Researcher: The site on the flagellar protein FliJ poses a mixed chemical problem: a binder has to cover greasy side chains on two helices and their connecting loop, while accommodating the charges and backbone groups around them.

The target sequence is MKKRQQFETARAIAALRQLQLERARMDTLRVAQAYDSSVAHEQSLQSNLDAHLDGWRDAMQASGGLSPSLAANWSGAAGSIRAACVDARQCTQNAADQLEQQRAAMARHEQQAEHARNAVGRAKRQFERHCDEQRASRIEDMYLSQENRA

The starting minibinder is MSREEIIDVLVEAFREGDREFVRRLRELVRSADNDNLYFLKQAAAAYFEALENGATAEEFRERLRELA

The two are predicted to dock like this:
Amino acid sequence: MKKRQQFETARAIAALRQLQLERARMDTLRVAQAYDSSVAHEQSLQSNLDAHLDGWRDAMQASGGLSPSLAANWSGAAGSIRAACVDARQCTQNAADQLEQQRAAMARHEQQAEHARNAVGRAKRQFERHCDEQRASRIEDMYLSQENRA
Amino acid sequence: MSREEIIDVLVEAFREGDREFVRRLRELVRSADNDNLYFLKQAAAAYFEALENGATAEEFRERLRELA
């Protein structure tokens, strides 16, 4: 009875640790996908800024002089795109930090699940040995009872 | 080129007049990397602001340093 309860308790703990690990794996996938999306967004904004500035360079080279409209920075497009690039870089760094933290958490859950599975294995062997010893003792008692009658 | 070197070129060109400023700006724009190209775009706008306000070369230099 005591060995059976120890085995059942170890199984319950291992089941809990496995659920925690599965949740951590799902969370890691979600965070990794967010990181990939942030990197892609950052790259798109950088390409847009590069294209805008290259267009301005071409206009400067093609014009005969510097006009207020060619010189103007009040359109806001380059400034807005550059500000978005800066923000996107920060978001990517934050996502990278979150991914690193999540991977470390998942590794801890993997260890805990492994330790819990090993504890189940030990508790199972102890319970089975106990049952085998009880069965062997009962068989011996029956033979001894039969021989005494003989 | 460093940002301060670019500012020195533009301020000296400002002292020499509109034709020289445009010439030097176009030279710098032709070969600029992305960050310097953005700064040069802002500097071009600041040039017209400086002309409108009657700024001195030193006031223009200070304006460019604020943008840098």

Modeller: The structures and binding effects here are all computed, so none should be taken as a measurement. The binder lays its second and third helices over the target's L53, W56, M60 and L66, with the target's D50, R57, Q61 and R82 nearby. Every change is in the binder, and each candidate is compared with the working design, the best one so far.

Researcher: Would R26->K/R30->Q bind better or worse than the starting design?

Modeller: Neither; it is predicted to be about the same. Like arginine, K26 hydrogen bonds to the target backbone at M60 and S63, while Q30 gives up the contacts with the target's Q61. Those seem dispensable, and the working design stays.

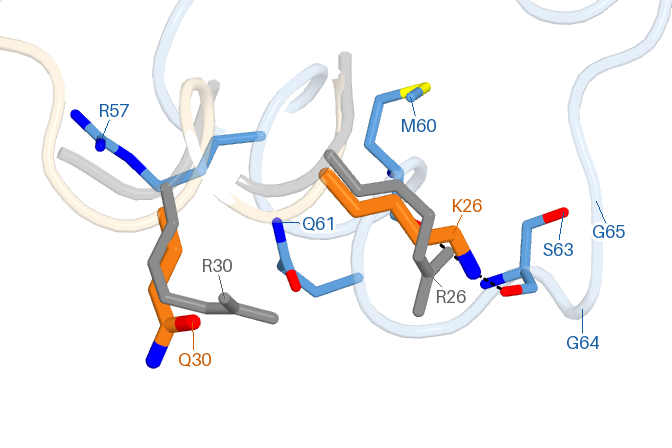
R26->K/R30->Q near target R57, M60, Q61 and S63, with old side chains gray, new ones orange and target residues blue. Only one of the repeated predictions is pictured each time, with dashes for its possible hydrogen bonds; the description keeps to bonds found in a majority of the models.

Researcher: Is binding preserved with L37->Q/F48->L?

Modeller: No, predicted binding is greatly reduced, with no reliable placement of the binder. L37 lay against the target's L53, W56 and R57, and F48 covered its L66, S67, P68 and A71. Either a polar group in a greasy patch or the loss of the ring could be responsible.

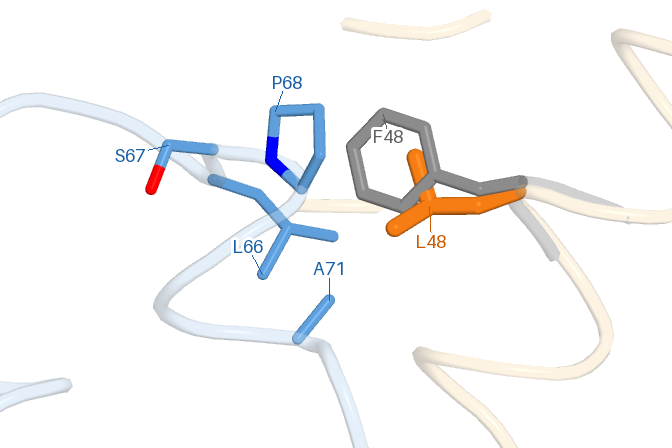
F48->L laid onto the earlier pose, beside target L66, S67, P68 and A71.

Researcher: Would L28->A/K41->Q/A44->V be worth keeping?

Modeller: Yes, predicted binding improves, and this becomes the working design. K41 rested on the target's W56 and A78; Q41 meets W56, W74 and S75 and hydrogen bonds to H52. Position 44 shifts from the target's L66 and A71 to W56, while position 28 stays off the interface. The binder's Q42 gains a hydrogen bond to the target's S75 backbone, though D35 loses its salt bridge to target R82. A closer fit around W56 may explain the gain, but no single change can be credited.

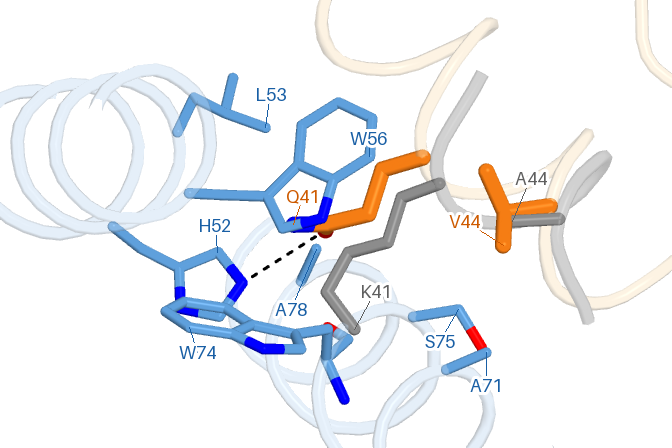
K41->Q/A44->V with target H52, W56, W74 and S75.

Researcher: In what direction, if any, would L37->Y/F48->L move binding?

Modeller: Steeply downward in the prediction, leaving no trustworthy pose. Tyrosine may be too bulky for leucine's place among the target's L53, W56 and R57. But F48->L is present again, so the blame remains uncertain.

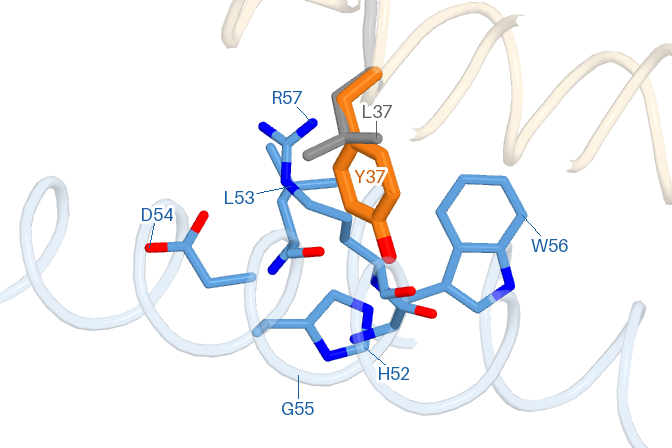
L37->Y laid onto the earlier pose, near target L53, W56 and R57.

Researcher: Is binding enhanced by Q41->V/E49->K?

Modeller: Yes, it is predicted to be enhanced, and both changes join the working design. V41 drops glutamine's hydrogen bond to the target's H52 but stays against W56 and W74, whose rings plausibly suit a small hydrophobic neighbour. The binder's Q42 adds a hydrogen bond to target S75, and V44 reaches target L66. Position 49 makes no lasting contact either way, although its charge reversal could contribute.

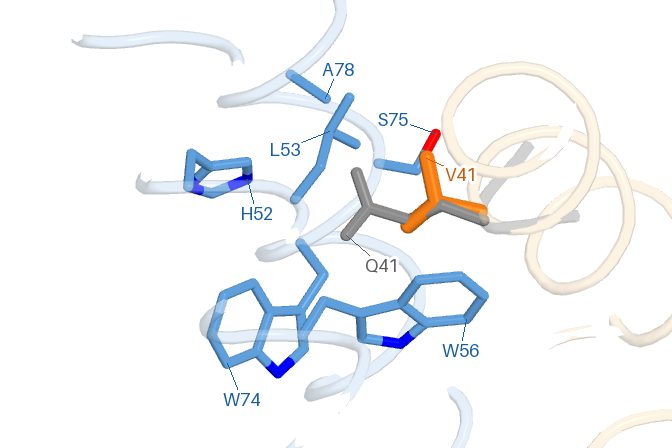
Q41->V with target H52, W56, W74 and S75.

Researcher: Would S31->Y/A45->G bind better or worse?

Modeller: About the same, by prediction, so it is not adopted. Serine and tyrosine alike only graze the target's R57. A45 brushes the target's A71 and S75, and glycine just S75, so there seems little to lose.

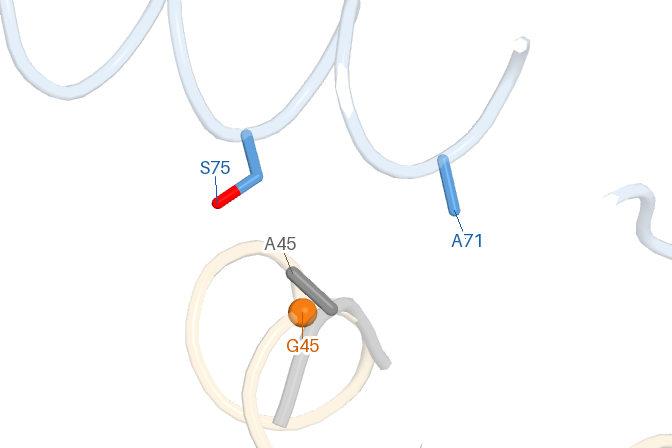
A45->G beside target A71 and S75.

Researcher: Does L25->R/Y38->R preserve binding?

Modeller: No, modelled binding falls sharply. R25 still touches the target's M60 and adds hydrogen bonds to its backbone at M60 and A62, while the binder's R26 loses its hold on M60. Y38 spanned the target's L53, A78, G79 and R82; R38 keeps only R82, placing like charges together. Lost coverage and repulsion are plausible causes, though R25 may share the blame.

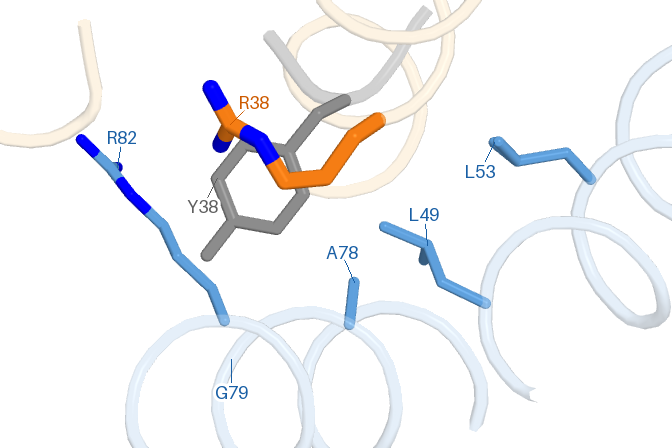
Y38->R with target L53, A78, G79 and R82.

Researcher: Would R30->K/N34->I be worth adopting?

Modeller: Not especially; predicted binding barely changes. K30 retains the backbone hydrogen bond to the target's R57 but loses the one to Q61. I34 trades asparagine's hydrogen bond to the target's D50 for simple contact. Neither lost bond appears essential.

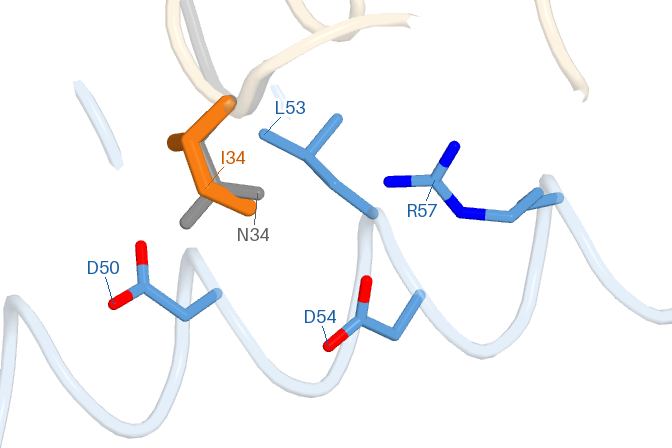
N34->I near target D50, L53, D54 and R57.

Researcher: Which way would A45->G/L51->R move binding?

Modeller: It is expected to stay put. G45 again only skims the target's S75, and position 51 is off the interface with either side chain. Nearby contacts shuffle, with the binder's L25 gaining the target's W56 as V44 loses it.

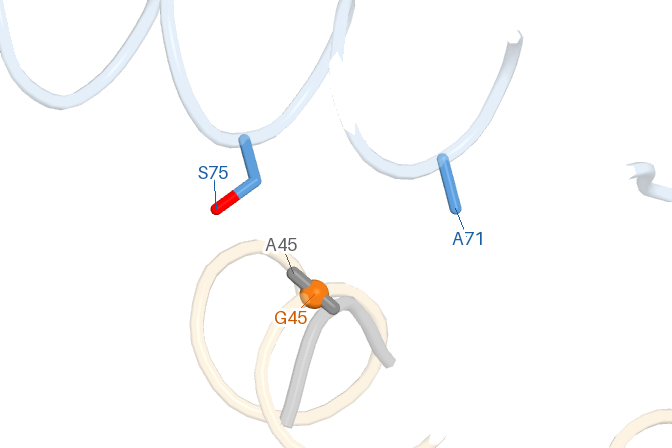
A45->G next to target A71 and S75.

Researcher: Does L25->I/F48->I enhance binding?

Modeller: No, it is essentially unaltered in the model. I25 adds the target's W56 to leucine's contact with M60, while I48 keeps only P68 from the patch phenylalanine covered. Unless I25 compensates, the ring is dispensable, which points suspicion at position 37 in the earlier F48->L candidates.

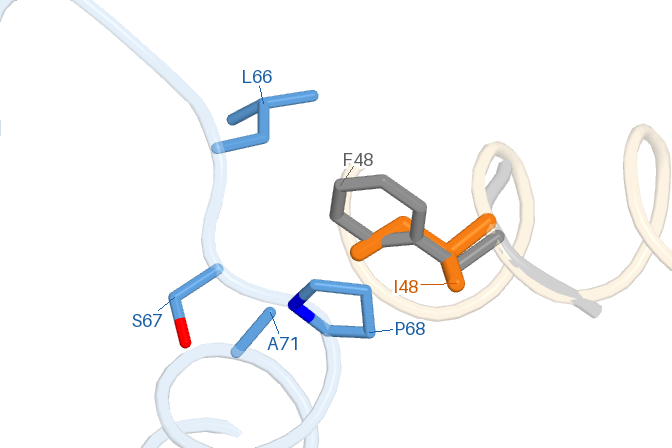
F48->I with target L66, S67, P68 and A71.

Researcher: Would L25->I/D35->Q be better or worse?

Modeller: Neither, according to the prediction. I25 again touches the target's W56 as well as M60, with no evident benefit. D35 has no stable partner in the working design, and glutamine finds none.

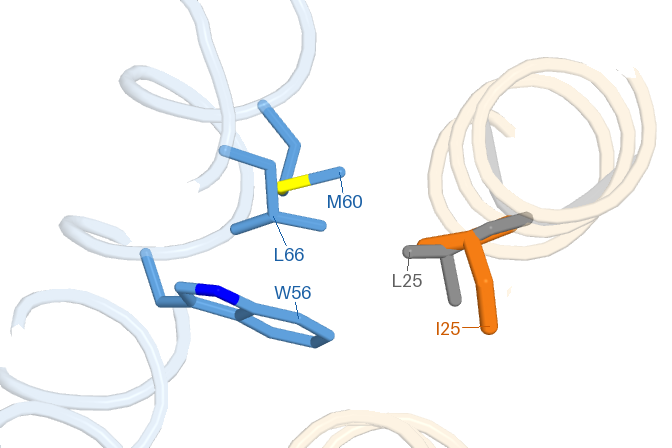
L25->I with target W56, M60 and L66.

Researcher: Is binding preserved with L25->V/F48->W?

Modeller: Yes, predicted binding is essentially preserved, and the working design stands. V25 meets the target's W56 and M60, much as isoleucine does. W48, despite its size, retains only the target's P68. Both positions seem to accept hydrophobic side chains of varied shape.

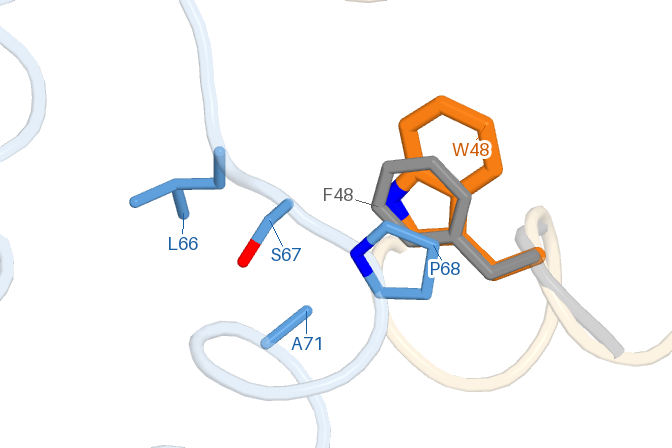
F48->W with target L66, S67, P68 and A71.

Researcher: Would V44->A/L51->R be worth keeping?

Modeller: Not especially; computed binding hardly moves. Valine sits against the target's W56 and L66, whereas alanine only grazes them and A71, and R51 remains away from the target. This suggests that V44 is not essential to the earlier gain.

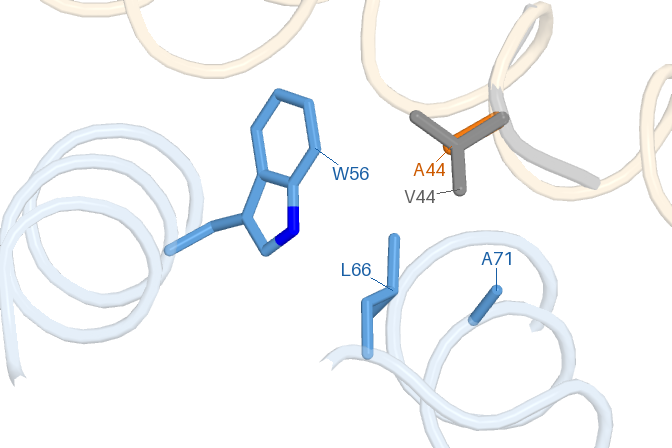
V44->A with target W56, L66 and A71.

Researcher: Where would D35->N/L37->F take binding?

Modeller: Far downward in the prediction, with no dependable pose. Position 35 has no steady partner and tolerated glutamine, so L37->F is the likelier cause, this time with F48 intact. Since phenylalanine is hydrophobic too, the spot by the target's L53, W56 and R57 probably demands leucine's shape as well as its greasiness.

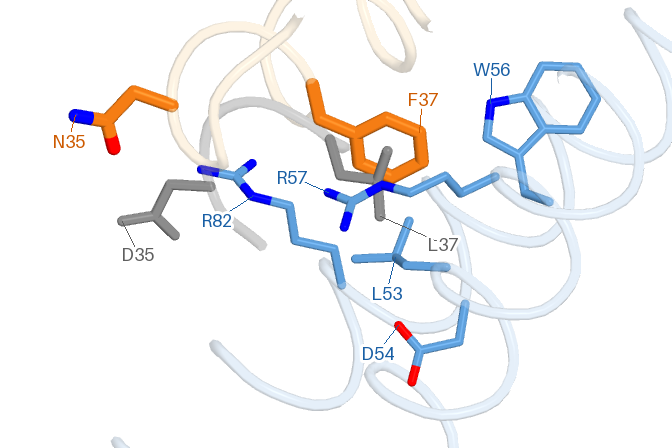
D35->N/L37->F with target L53, W56, R57 and R82.

Researcher: Is binding enhanced by R26->M/Y38->R?

Modeller: No, it is predicted to be greatly diminished, and the model cannot settle on a placement. Methionine cannot make R26's side-chain hydrogen bonds to the target backbone at M60, A62 and G64. R38 would again replace a broad ring with a positive charge near the target's R82. Both candidates containing it fare badly, but neither isolates it.

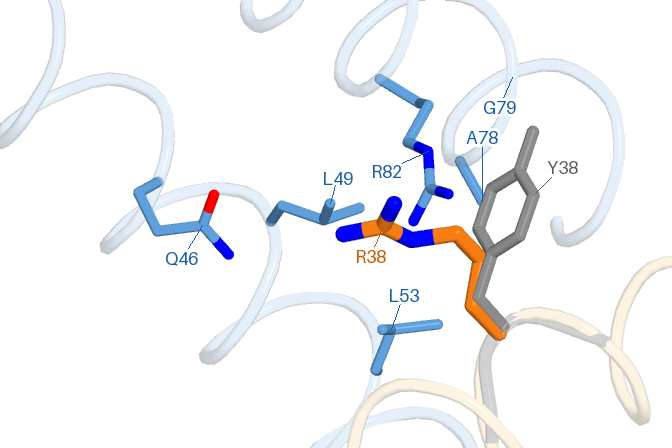
Y38->R laid onto the earlier pose, near target L53, A78, G79 and R82.

Researcher: Would V41->N/Q42->W/V44->I bind better or worse?

Modeller: Much worse, by prediction. N41 leaves the target's W74, touching L53 and W56 and hydrogen bonding to S75. W42 lies against the target's S75 and G79 but forfeits glutamine's hydrogen bonds, and the binder's Y38 loses G79. I44 moves off the target's W56 toward M60 and A71, keeping L66. Crowding or a polar group beside W56 may be costly, but the contacts do not single out a cause.

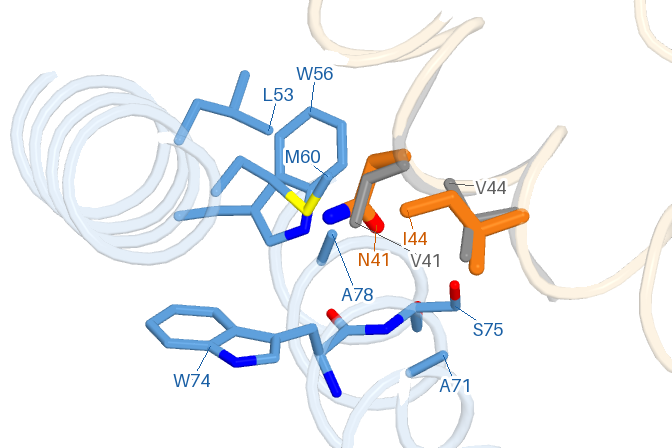
V41->N/V44->I with target W56, M60, W74 and S75.

Researcher: Does E16->A/S31->Y/A45->G preserve binding?

Modeller: Yes, it is expected to be essentially preserved, with no gain to carry forward. Position 16, on the first helix, is away from the target. Y31 and G45 remain marginal neighbours of the target's R57 and S75, though the binder's V44 slips off target L66.

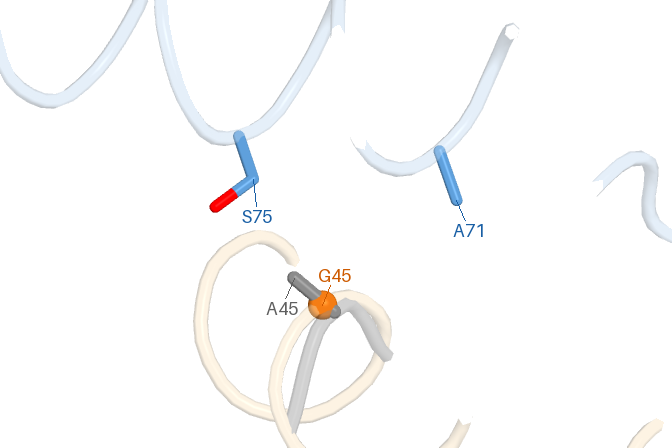
A45->G alongside target A71 and S75.

Researcher: Would L25->I/A45->S be worth adopting?

Modeller: Not especially; predicted binding stays level. I25 again adds the target's W56, and S45 only brushes its A71, A72 and S75. The binder's R30 loses its hydrogen bond to target Q61, once more without apparent cost.

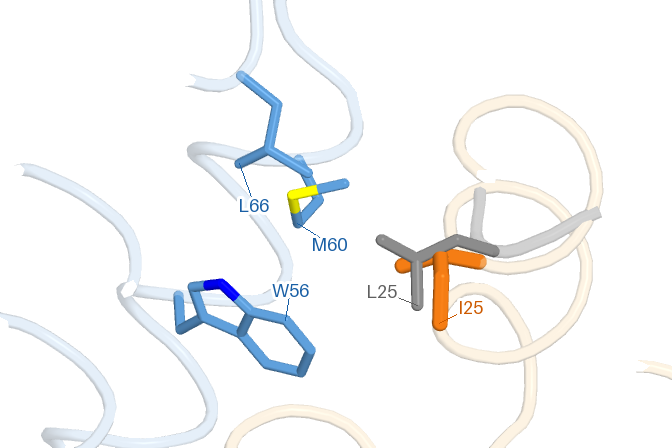
L25->I beside target W56, M60 and L66.

Researcher: How would V29->W/N34->K/Y38->Q move binding?

Modeller: Sharply downward in the model, with no credible pose. V29 nestles against the target's W56, R57 and M60, where tryptophan may not fit. K34 replaces the hydrogen-bonding partner of the target's D50, and Q38 removes the ring spanning its L53 to R82 patch. Their effects cannot be separated.

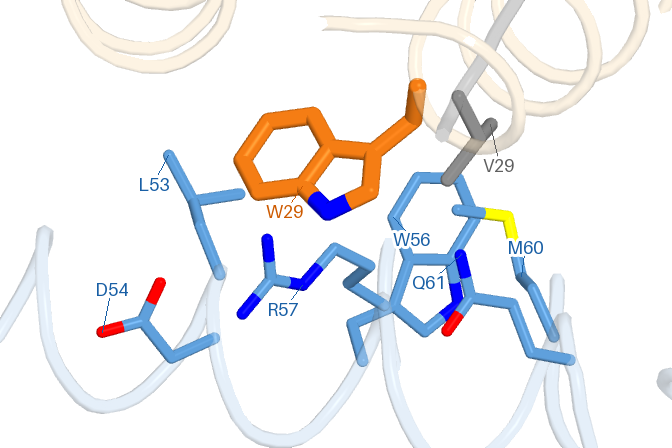
V29->W with target W56, R57, M60 and Q61.

Researcher: Which design comes out best overall?

Modeller: The working design carrying L28->A/K41->V/A44->V/E49->K. It is predicted to bind far better than the start, with a confidently modelled interface.

Its sequence is MSREEIIDVLVEAFREGDREFVRRLREAVRSADNDNLYFLVQAVAAYFKALENGATAEEFRERLRELA

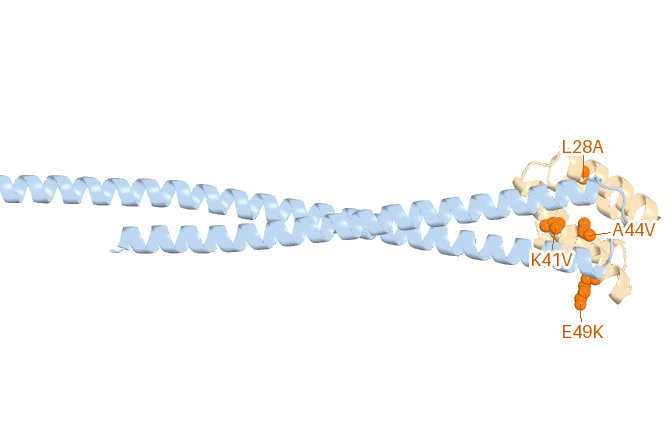
The final complex, with the target pale blue, the binder pale orange and side chains that differ from the start as orange spheres.

Researcher: What does this target want from a binder?

Modeller: The predictions favor compact hydrophobic side chains around the target's W56, supplied by the binder's V29, L37, L40 and V41, with Y38 covering the target's L53, A78, G79 and R82. At the edges, they favor keeping hydrogen-bond donors: arginine or lysine at binder position 26 for the target's loop backbone, and Q42 for its S75. Binder positions 25 and 48 accept several hydrophobic shapes, position 44 takes alanine or valine, and positions 30, 31, 34, 35 and 45 look forgiving.

They argue against polar or aromatic replacements for L37, and against exchanging Y38 for a polar residue, especially a positive one beside the target's R82. Bulk at binder positions 29 and 42 is also suspect. Each of these cautions is an inference from changes made in combination.